Side-chain chemistry at the interface of a minibinder and CymR

How does a small protein settle against a surface that mixes charged groups, polar side chains and aromatic rings? Covering the rings releases water, but every polar group buried along the way needs a new partner. That is the problem at this largely helical site on CymR, an HTH-type transcriptional regulator from Bacillota.

Our target is: MKLSTRGRYGLKAMVDLSVEYGRGRLAVSALAEKQGISDAYLEQLIGVLKRAGLVRSSRGAQGGYTLSRPPEQISVEEVLRALEGTTDLIDCVGVDSVDCESACSCSARPLWLKLQSRINEVLKTTTLKDMADDYTVQKRRNENEENLS

Our starting minibinder, 94 residues long, is: SEIVDLSKIGAYYMKFKGVYFAEFELVRDGKLYFVIFEVDLKKRTVYLTVPDEDQNIVSSLHSDARIERDGDIVIVYIDGEPIVRMNLKLFKEQ

Predicted starting complex, target first:
């Protein structure tokens, strides 16, 4: 599994929306500026997330985006699957696939299945609220360190 | 000075609201760059976003870009130099 630019910036955007959940909506331009990417690129990522049912928009130019559900109800796995299509480490550990006979029949496959299980556990049990809470704690710690220096 | 031919480098292609997006990796002077290339053919604008492997981001907007089109093949110029060749057939509408 390789986290593409789509996965990285899409997940960052979802965490930003999670931090602000319940406190208003975020405009595309504010999110894009924070991430250092174009409005157009972020908007296409948001389009993918909307089609997956993870984000909803409000009407009007003063509207914005918010999560479709509370952040504690959205797993990182759901987000990455929407953005990347799969979270499989390699093809031979996928639900529907035994594509590469020599790779899948070798002595290494038990290792790949074990790693995939750990990846699935982390992604399915990590929520956007967990990530937003971690980010908030990290932000407060950085501010305190700046004040002490 | 080398033109980047998107059909030859395994880029990710997307079209959304009239903007063509290509995402690809380049190695220059031993350093890995991640490129988000965006072109609006109608507005003739090009936007480049280049996070490097240390997550430093360099971006640039080029208004009034020179764009040459022959059927599905497009060549995009920045500052008089051809920088990207792309095949519009490879781009999937979102």
């Amino acid at each position: 599994m390789k986290l593409s630019t789509r996965g990285r910036y899409g997940l960052k955007a979802m965490v930003d929306l999670s931090v602000e959940y319940g406190r208003g909506r975020l405009a595309v331009s504010a999110l894009a500026e924070k991430q250092g990417i174009s409005d157009a690129y972020l908007e296409q990522l948001i389009g993918v997330l909307k089609r997956a049912g993870l984000v909803r928009s409000s009407r009007g130019a003063q509207g914005g985006y918010t999560l479709s559900r509370p952040p504690e109800q959205i797993s990182v796995e759901e987000v990455l699957r929407a953005l990347e299509g799969t979270t499989d480490l390699i093809d031979c550990v996928g639900v529907d696939s035994v594509d590469c006979e020599s790779a899948c029949s070798c002595s290494a496959r038990p290792l790949w299945l074990k790693l995939q299980s750990r990846i699935n556990e982390v992604l399915k049990t990590t929520t956007l609220k967990d990530m937003a809470d971690d980010y908030t704690v990290q932000k407060r710690r950085n501010e305190n360190e700046e004040n002490l220096s | 000075s080398e033109i980047v031919d998107l059909s030859k480098i395994g880029a990710y292609y997307m079209k959304f609201k009239g903007v063509y997006f290509a995402e690809f990796e380049l190695v220059r002077d031993g350093k890995l760059y991640f490129v988000i290339f965006e072109v609006d053919l109608k507005k003739r604008t090009v936007y480049l976003t280049v996070p490097d492997e240390d997550q430093n981001i360099v971006s640039s907007l080029h208004s009034d870009a020179r764009i040459e089109r022959d059927g599905d093949i497009v060549i995009v110029y920045i500052d008089g130099e051809p920088i990207v060749r792309m095949n519009l057939k490879l781009f999937k509408e979102q």

All structures and binding outcomes here are computed rather than measured. Each candidate is made from the best design so far, which we call the parent sequence, and substitutions are always in the binder.

1. With lysine 17 changed to leucine, the binder is predicted to grip the target far less tightly. In the parent sequence, this loop lysine forms a salt bridge with the target's Glu43. Leucine has no charge to offer, which may explain why the candidate finds no reliable binding position. We keep lysine.

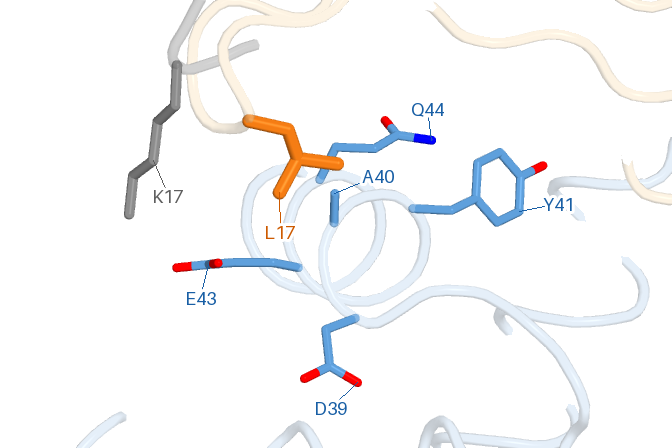
Lysine 17 to leucine, overlaid on the parent pose, with the old side chain gray, the new one orange and target residues, including Glu43, blue. Only one of the repeated predictions is pictured each time, with dashes for its possible hydrogen bonds; only those that persist from model to model count as bonds in the text.

2. The candidate assessed here takes phenylalanine 16 to threonine and glutamate 23 to methionine, and its predicted binding is far weaker than the parent sequence's. Phe16, on strand 1, lies against the target's Glu43 and Gln44. Glu23, on strand 2, makes a salt bridge to the target's Arg6 and a hydrogen bond to its Tyr41. No convincing complex emerges, and either loss could be responsible, so we drop both substitutions.

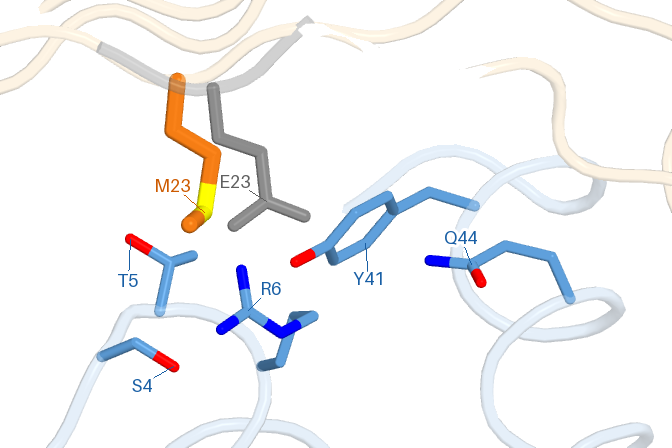
Glutamate 23 to methionine, overlaid on the parent pose near the target's Thr5, Arg6 and Tyr41.

3. Changing phenylalanine 21 to tryptophan and glutamine 94 to glutamate is likely to be very detrimental to binding. Phe21, on strand 2, rests on the target's Ala40, Tyr41 and Gln44, while the terminal Gln94 touches the target's Val48 and hydrogen-bonds to its Gln44 backbone. A larger ring may crowd the helix, and glutamate lacks glutamine's hydrogen-bond donor. The candidate cannot be placed reliably, we cannot separate the two effects, and the parent sequence stays.

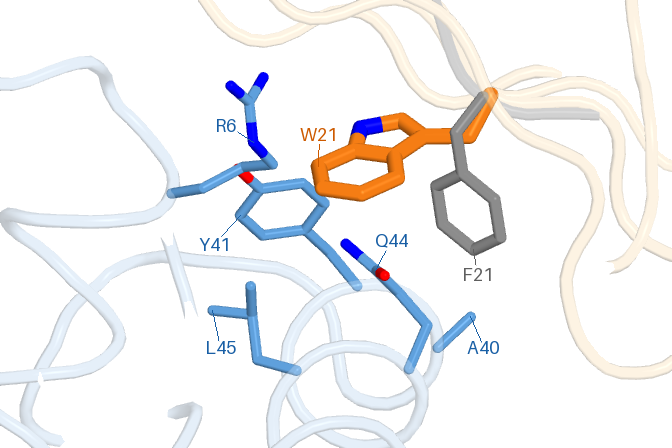
Phenylalanine 21 to tryptophan, overlaid on the parent pose beside the target's Ala40, Tyr41 and Gln44.

4. If we changed glutamate 38 to methionine, binding would probably be severely compromised. From strand 3, Glu38 hydrogen-bonds to a target loop residue that happens to share its number, Ser38. Methionine's sulfur is a poor acceptor beside a carboxylate, a plausible reason that no dependable arrangement appears. Glutamate remains.

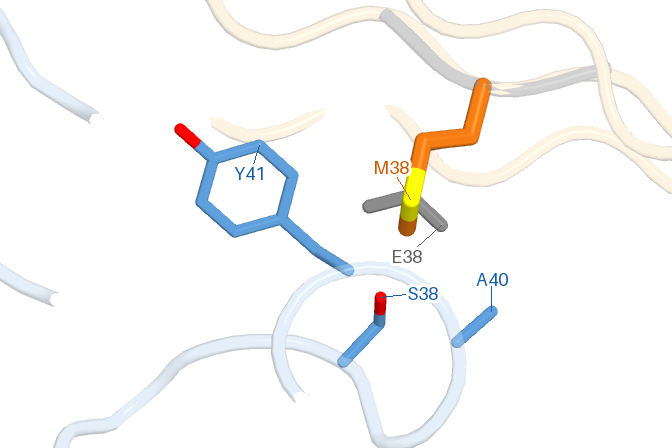
Glutamate 38 to methionine, overlaid on the parent pose by the target's Ser38, Ala40 and Tyr41.

5. Let's talk about tyrosine 12 to aspartate. It hurts predicted binding badly. Tyr12, on strand 1, leans against the target's Arg6, and aromatic rings make good surfaces for arginine. Aspartate offers an opposite charge, yet the binder's placement becomes uncertain. Perhaps the ring's reach and breadth matter more here than charge, and we retain tyrosine.

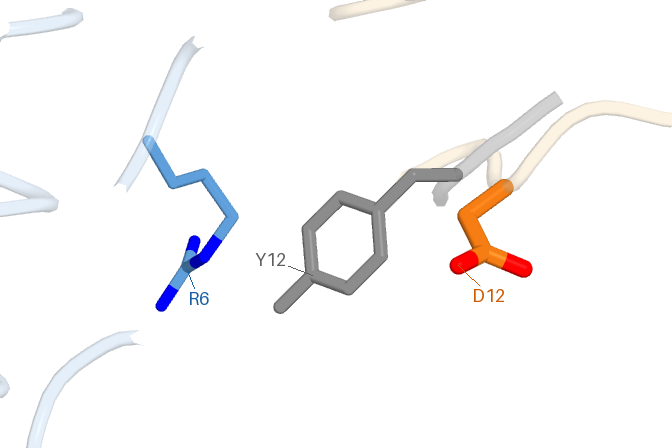
Tyrosine 12 to aspartate, beside the target's Arg6.

6. Phenylalanine 21 to valine renders the binder less potent in the prediction, a clear loss though milder than the preceding ones. Valine is still hydrophobic, but probably too short to span the target's Ala40, Tyr41 and Gln44 as the ring does. There is no trustworthy complex to check this against, and the parent sequence stands.

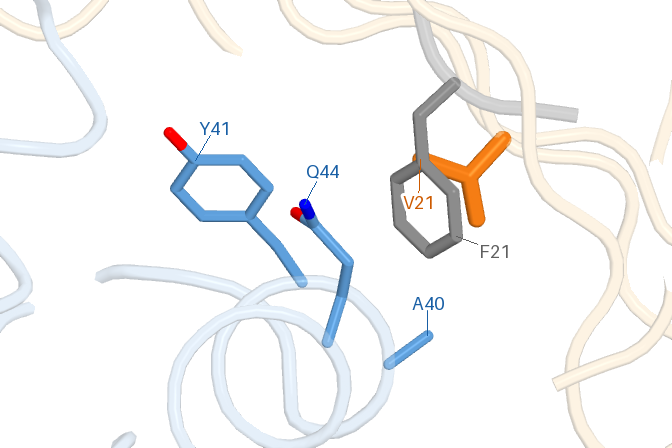
Phenylalanine 21 to valine, with the target's Ala40, Tyr41 and Gln44.

7. The form carrying phenylalanine 16 to leucine and phenylalanine 21 to tyrosine is expected to grip the target much less tightly. The two original rings share the target's Gln44 and cover its helical neighbours. Leucine gives up a flat face, and tyrosine adds a hydroxyl that may be awkward to bury. Either or both might leave the binder without a clear position, and neither goes forward.

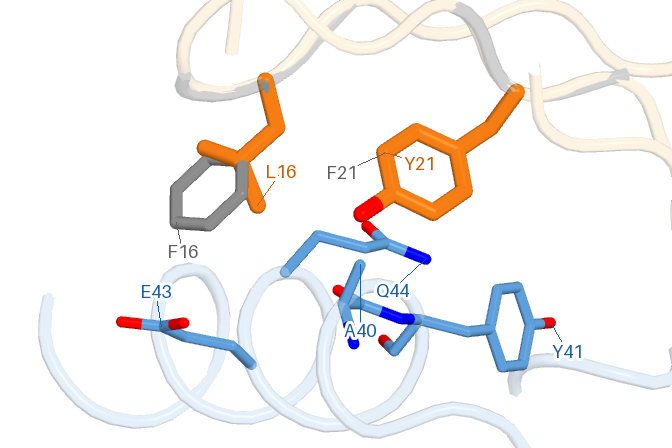
Phenylalanine 16 to leucine and phenylalanine 21 to tyrosine, overlaid on the parent pose by the target's Ala40, Tyr41, Glu43 and Gln44.

8. It is tyrosine 12 to tryptophan that we assess here, and computed binding is about on par with the parent sequence's. Tryptophan lies against the target's Arg6 as tyrosine does, which fits the idea that this position needs an aromatic face. Elsewhere, the binder's Gln94 picks up a contact with the target's Arg51, without evident benefit. We stay with tyrosine.

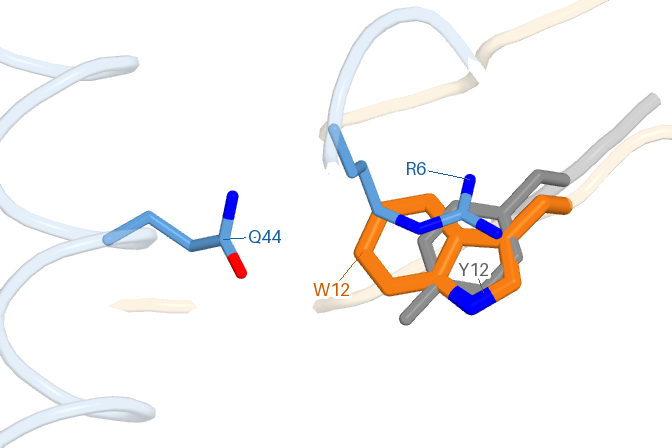
Tyrosine 12 to tryptophan, with the target's Arg6 and Gln44.

9. Proline 51 to valine is likely to be highly beneficial for binding. Both residues touch the target's Tyr9 from strand 4, but now the binder's Phe34 and Gln55 also reach the target's Arg8. Valine suits a strand and restores the backbone amide hydrogen that proline lacks, so the sheet may sit better against the target. This candidate becomes the parent sequence.

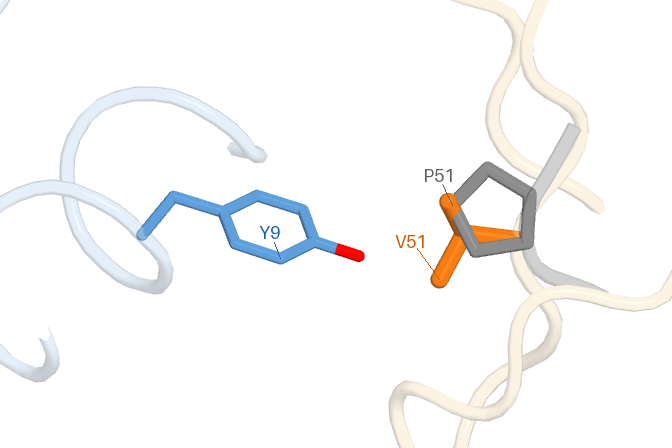
Proline 51 to valine, beside the target's Tyr9.

10. If we changed isoleucine 36 to glutamate, binding would probably suffer greatly. In the current parent sequence, Ile36 on strand 3 nestles against the target's Thr5 and Tyr41. A carboxylate there would presumably shed water without adequate compensation, and the prediction settles on no credible complex. We keep isoleucine.

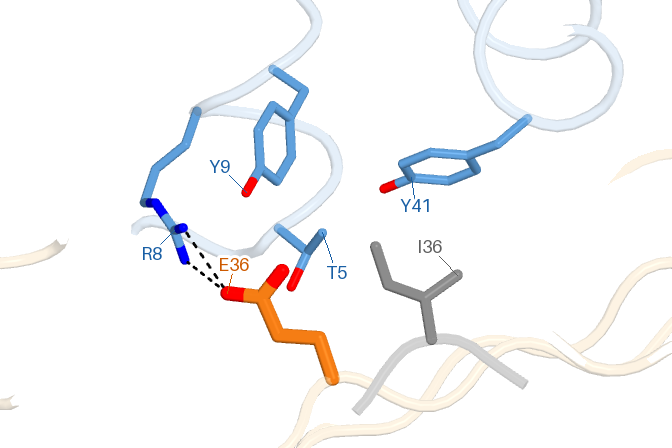
Isoleucine 36 to glutamate, among the target's Thr5, Arg8, Tyr9 and Tyr41.

11. Let's talk about phenylalanine 34 to glutamine together with glutamine 55 to aspartate. The pair helps predicted binding. On strand 3, Phe34 lies against the target's Thr5 and Arg8; Gln34 keeps the first contact and hydrogen-bonds to the arginine. In the binder's loop, Gln55 simply touches that arginine, whereas Asp55 adds salt bridges to it and to the target's Lys12. Polar partners seem to suit this positive patch, though we cannot credit either substitution alone. Both go forward.

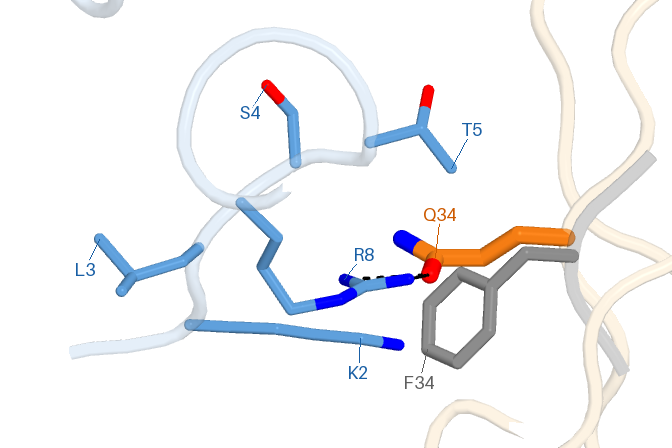
Phenylalanine 34 to glutamine, with target residues including Thr5 and Arg8.

12. Phenylalanine 21 to lysine is predicted to render the binder far less potent. The ring covering the target's Ala40, Tyr41 and Gln44 gives way to a flexible, charged chain, and the binding position becomes unreliable. Losing packing while partly burying a charge is a likely cause. The parent sequence is unchanged.

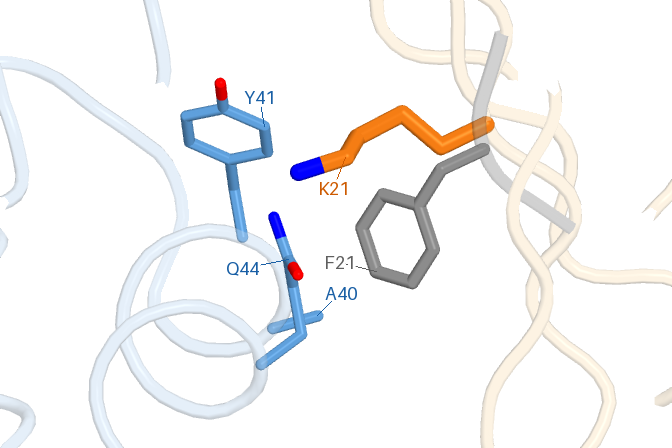
Phenylalanine 21 to lysine, overlaid on the parent pose against the target's Ala40, Tyr41 and Gln44.

13. With methionine 14 changed to valine, the modelled binder grips the target more tightly. Both side chains meet the target's Gln44 from strand 1, so the contacts do not explain the gain. Valine's preference for strands and its lower flexibility may contribute. We carry it into the parent sequence.

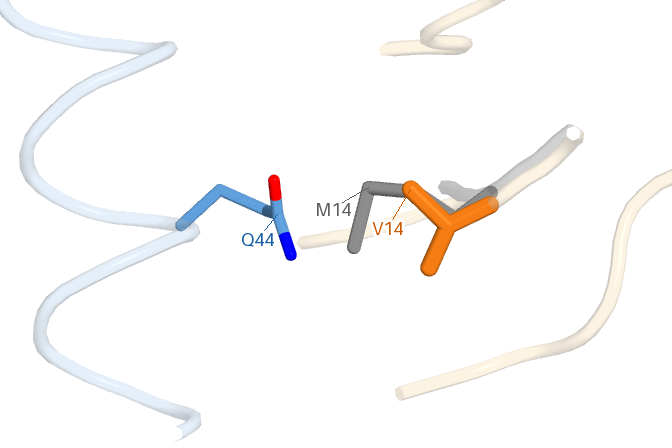
Methionine 14 to valine, beside the target's Gln44.

14. Here we assess glutamate 23 to tyrosine with glutamate 38 to histidine, and predicted binding is much weaker than the parent sequence's. Glu23 now hydrogen-bonds to the target's Thr5 and Tyr41 while pairing with its Arg6, and Glu38 still engages the target's Ser38. The incoming rings probably cannot reproduce that charge and geometry. With no dependable complex and two changes at once, we cannot divide the blame, and both glutamates stay.

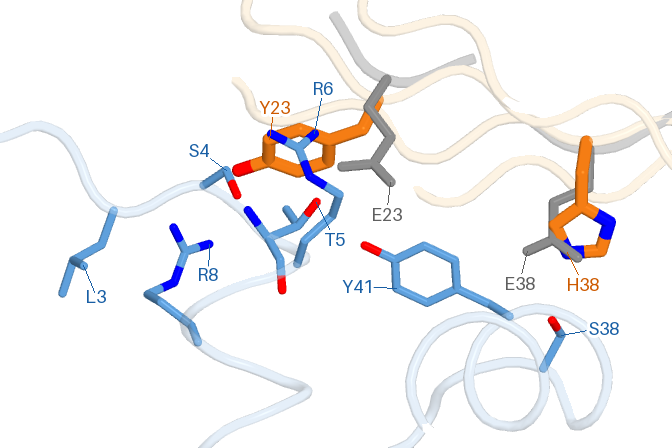
Glutamate 23 to tyrosine and glutamate 38 to histidine, overlaid on the parent pose near the target's Thr5, Arg6, Ser38 and Tyr41.

15. Tyrosine 12 to leucine, combined with isoleucine 36 to tyrosine, is likely to be strongly detrimental to binding. The first removes the ring beside the target's Arg6, and the second may overfill the space against its Thr5 and Tyr41. Either could account for the binder's uncertain placement, and we adopt neither.

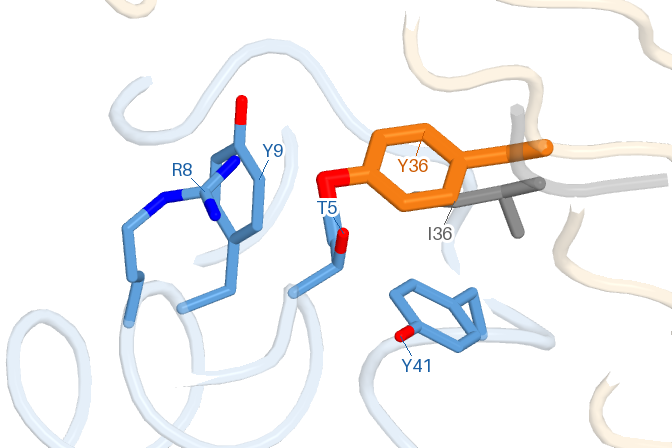
Isoleucine 36 to tyrosine, among the target's Thr5, Arg8, Tyr9 and Tyr41.

The best design overall is candidate 13, which combines proline 51 to valine, phenylalanine 34 to glutamine, glutamine 55 to aspartate and methionine 14 to valine. Its predicted binding is far better than the starting design's, and its interface is modelled with confidence.

Its sequence is: SEIVDLSKIGAYYVKFKGVYFAEFELVRDGKLYQVIFEVDLKKRTVYLTVVDEDDNIVSSLHSDARIERDGDIVIVYIDGEPIVRMNLKLFKEQ

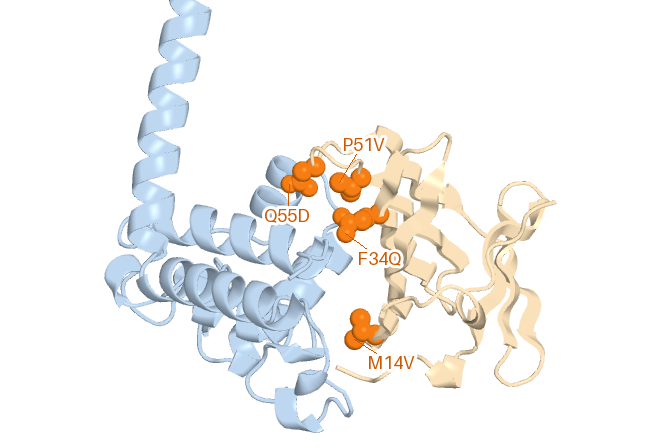
The whole final complex, with the target pale blue, the binder pale orange and side chains that differ from the start as orange spheres.

So what does CymR want from a binder? The predictions favor phenylalanine at binder position 21 against the target's Ala40, Tyr41 and Gln44, tyrosine or tryptophan at 12 against its Arg6, and a compact hydrophobic residue such as isoleucine at 36. The binder's Phe16 extends the packing, although it is never tested alone. They also favor valine at strand positions 14 and 51, over methionine and proline respectively.

Around that packing, the predictions favor matched polar partners: Glu23 for the target's Thr5, Arg6 and Tyr41, Glu38 for its Ser38, and Gln34 with Asp55 for its Arg8 and Lys12 patch. The binder's Lys17 seems worth keeping too, though its salt bridge is absent from the final model. What they discourage is putting charges at packing positions 12, 21 and 36, shrinking the ring at 21, or trading the polar side chains at 17 and 38 for greasy ones.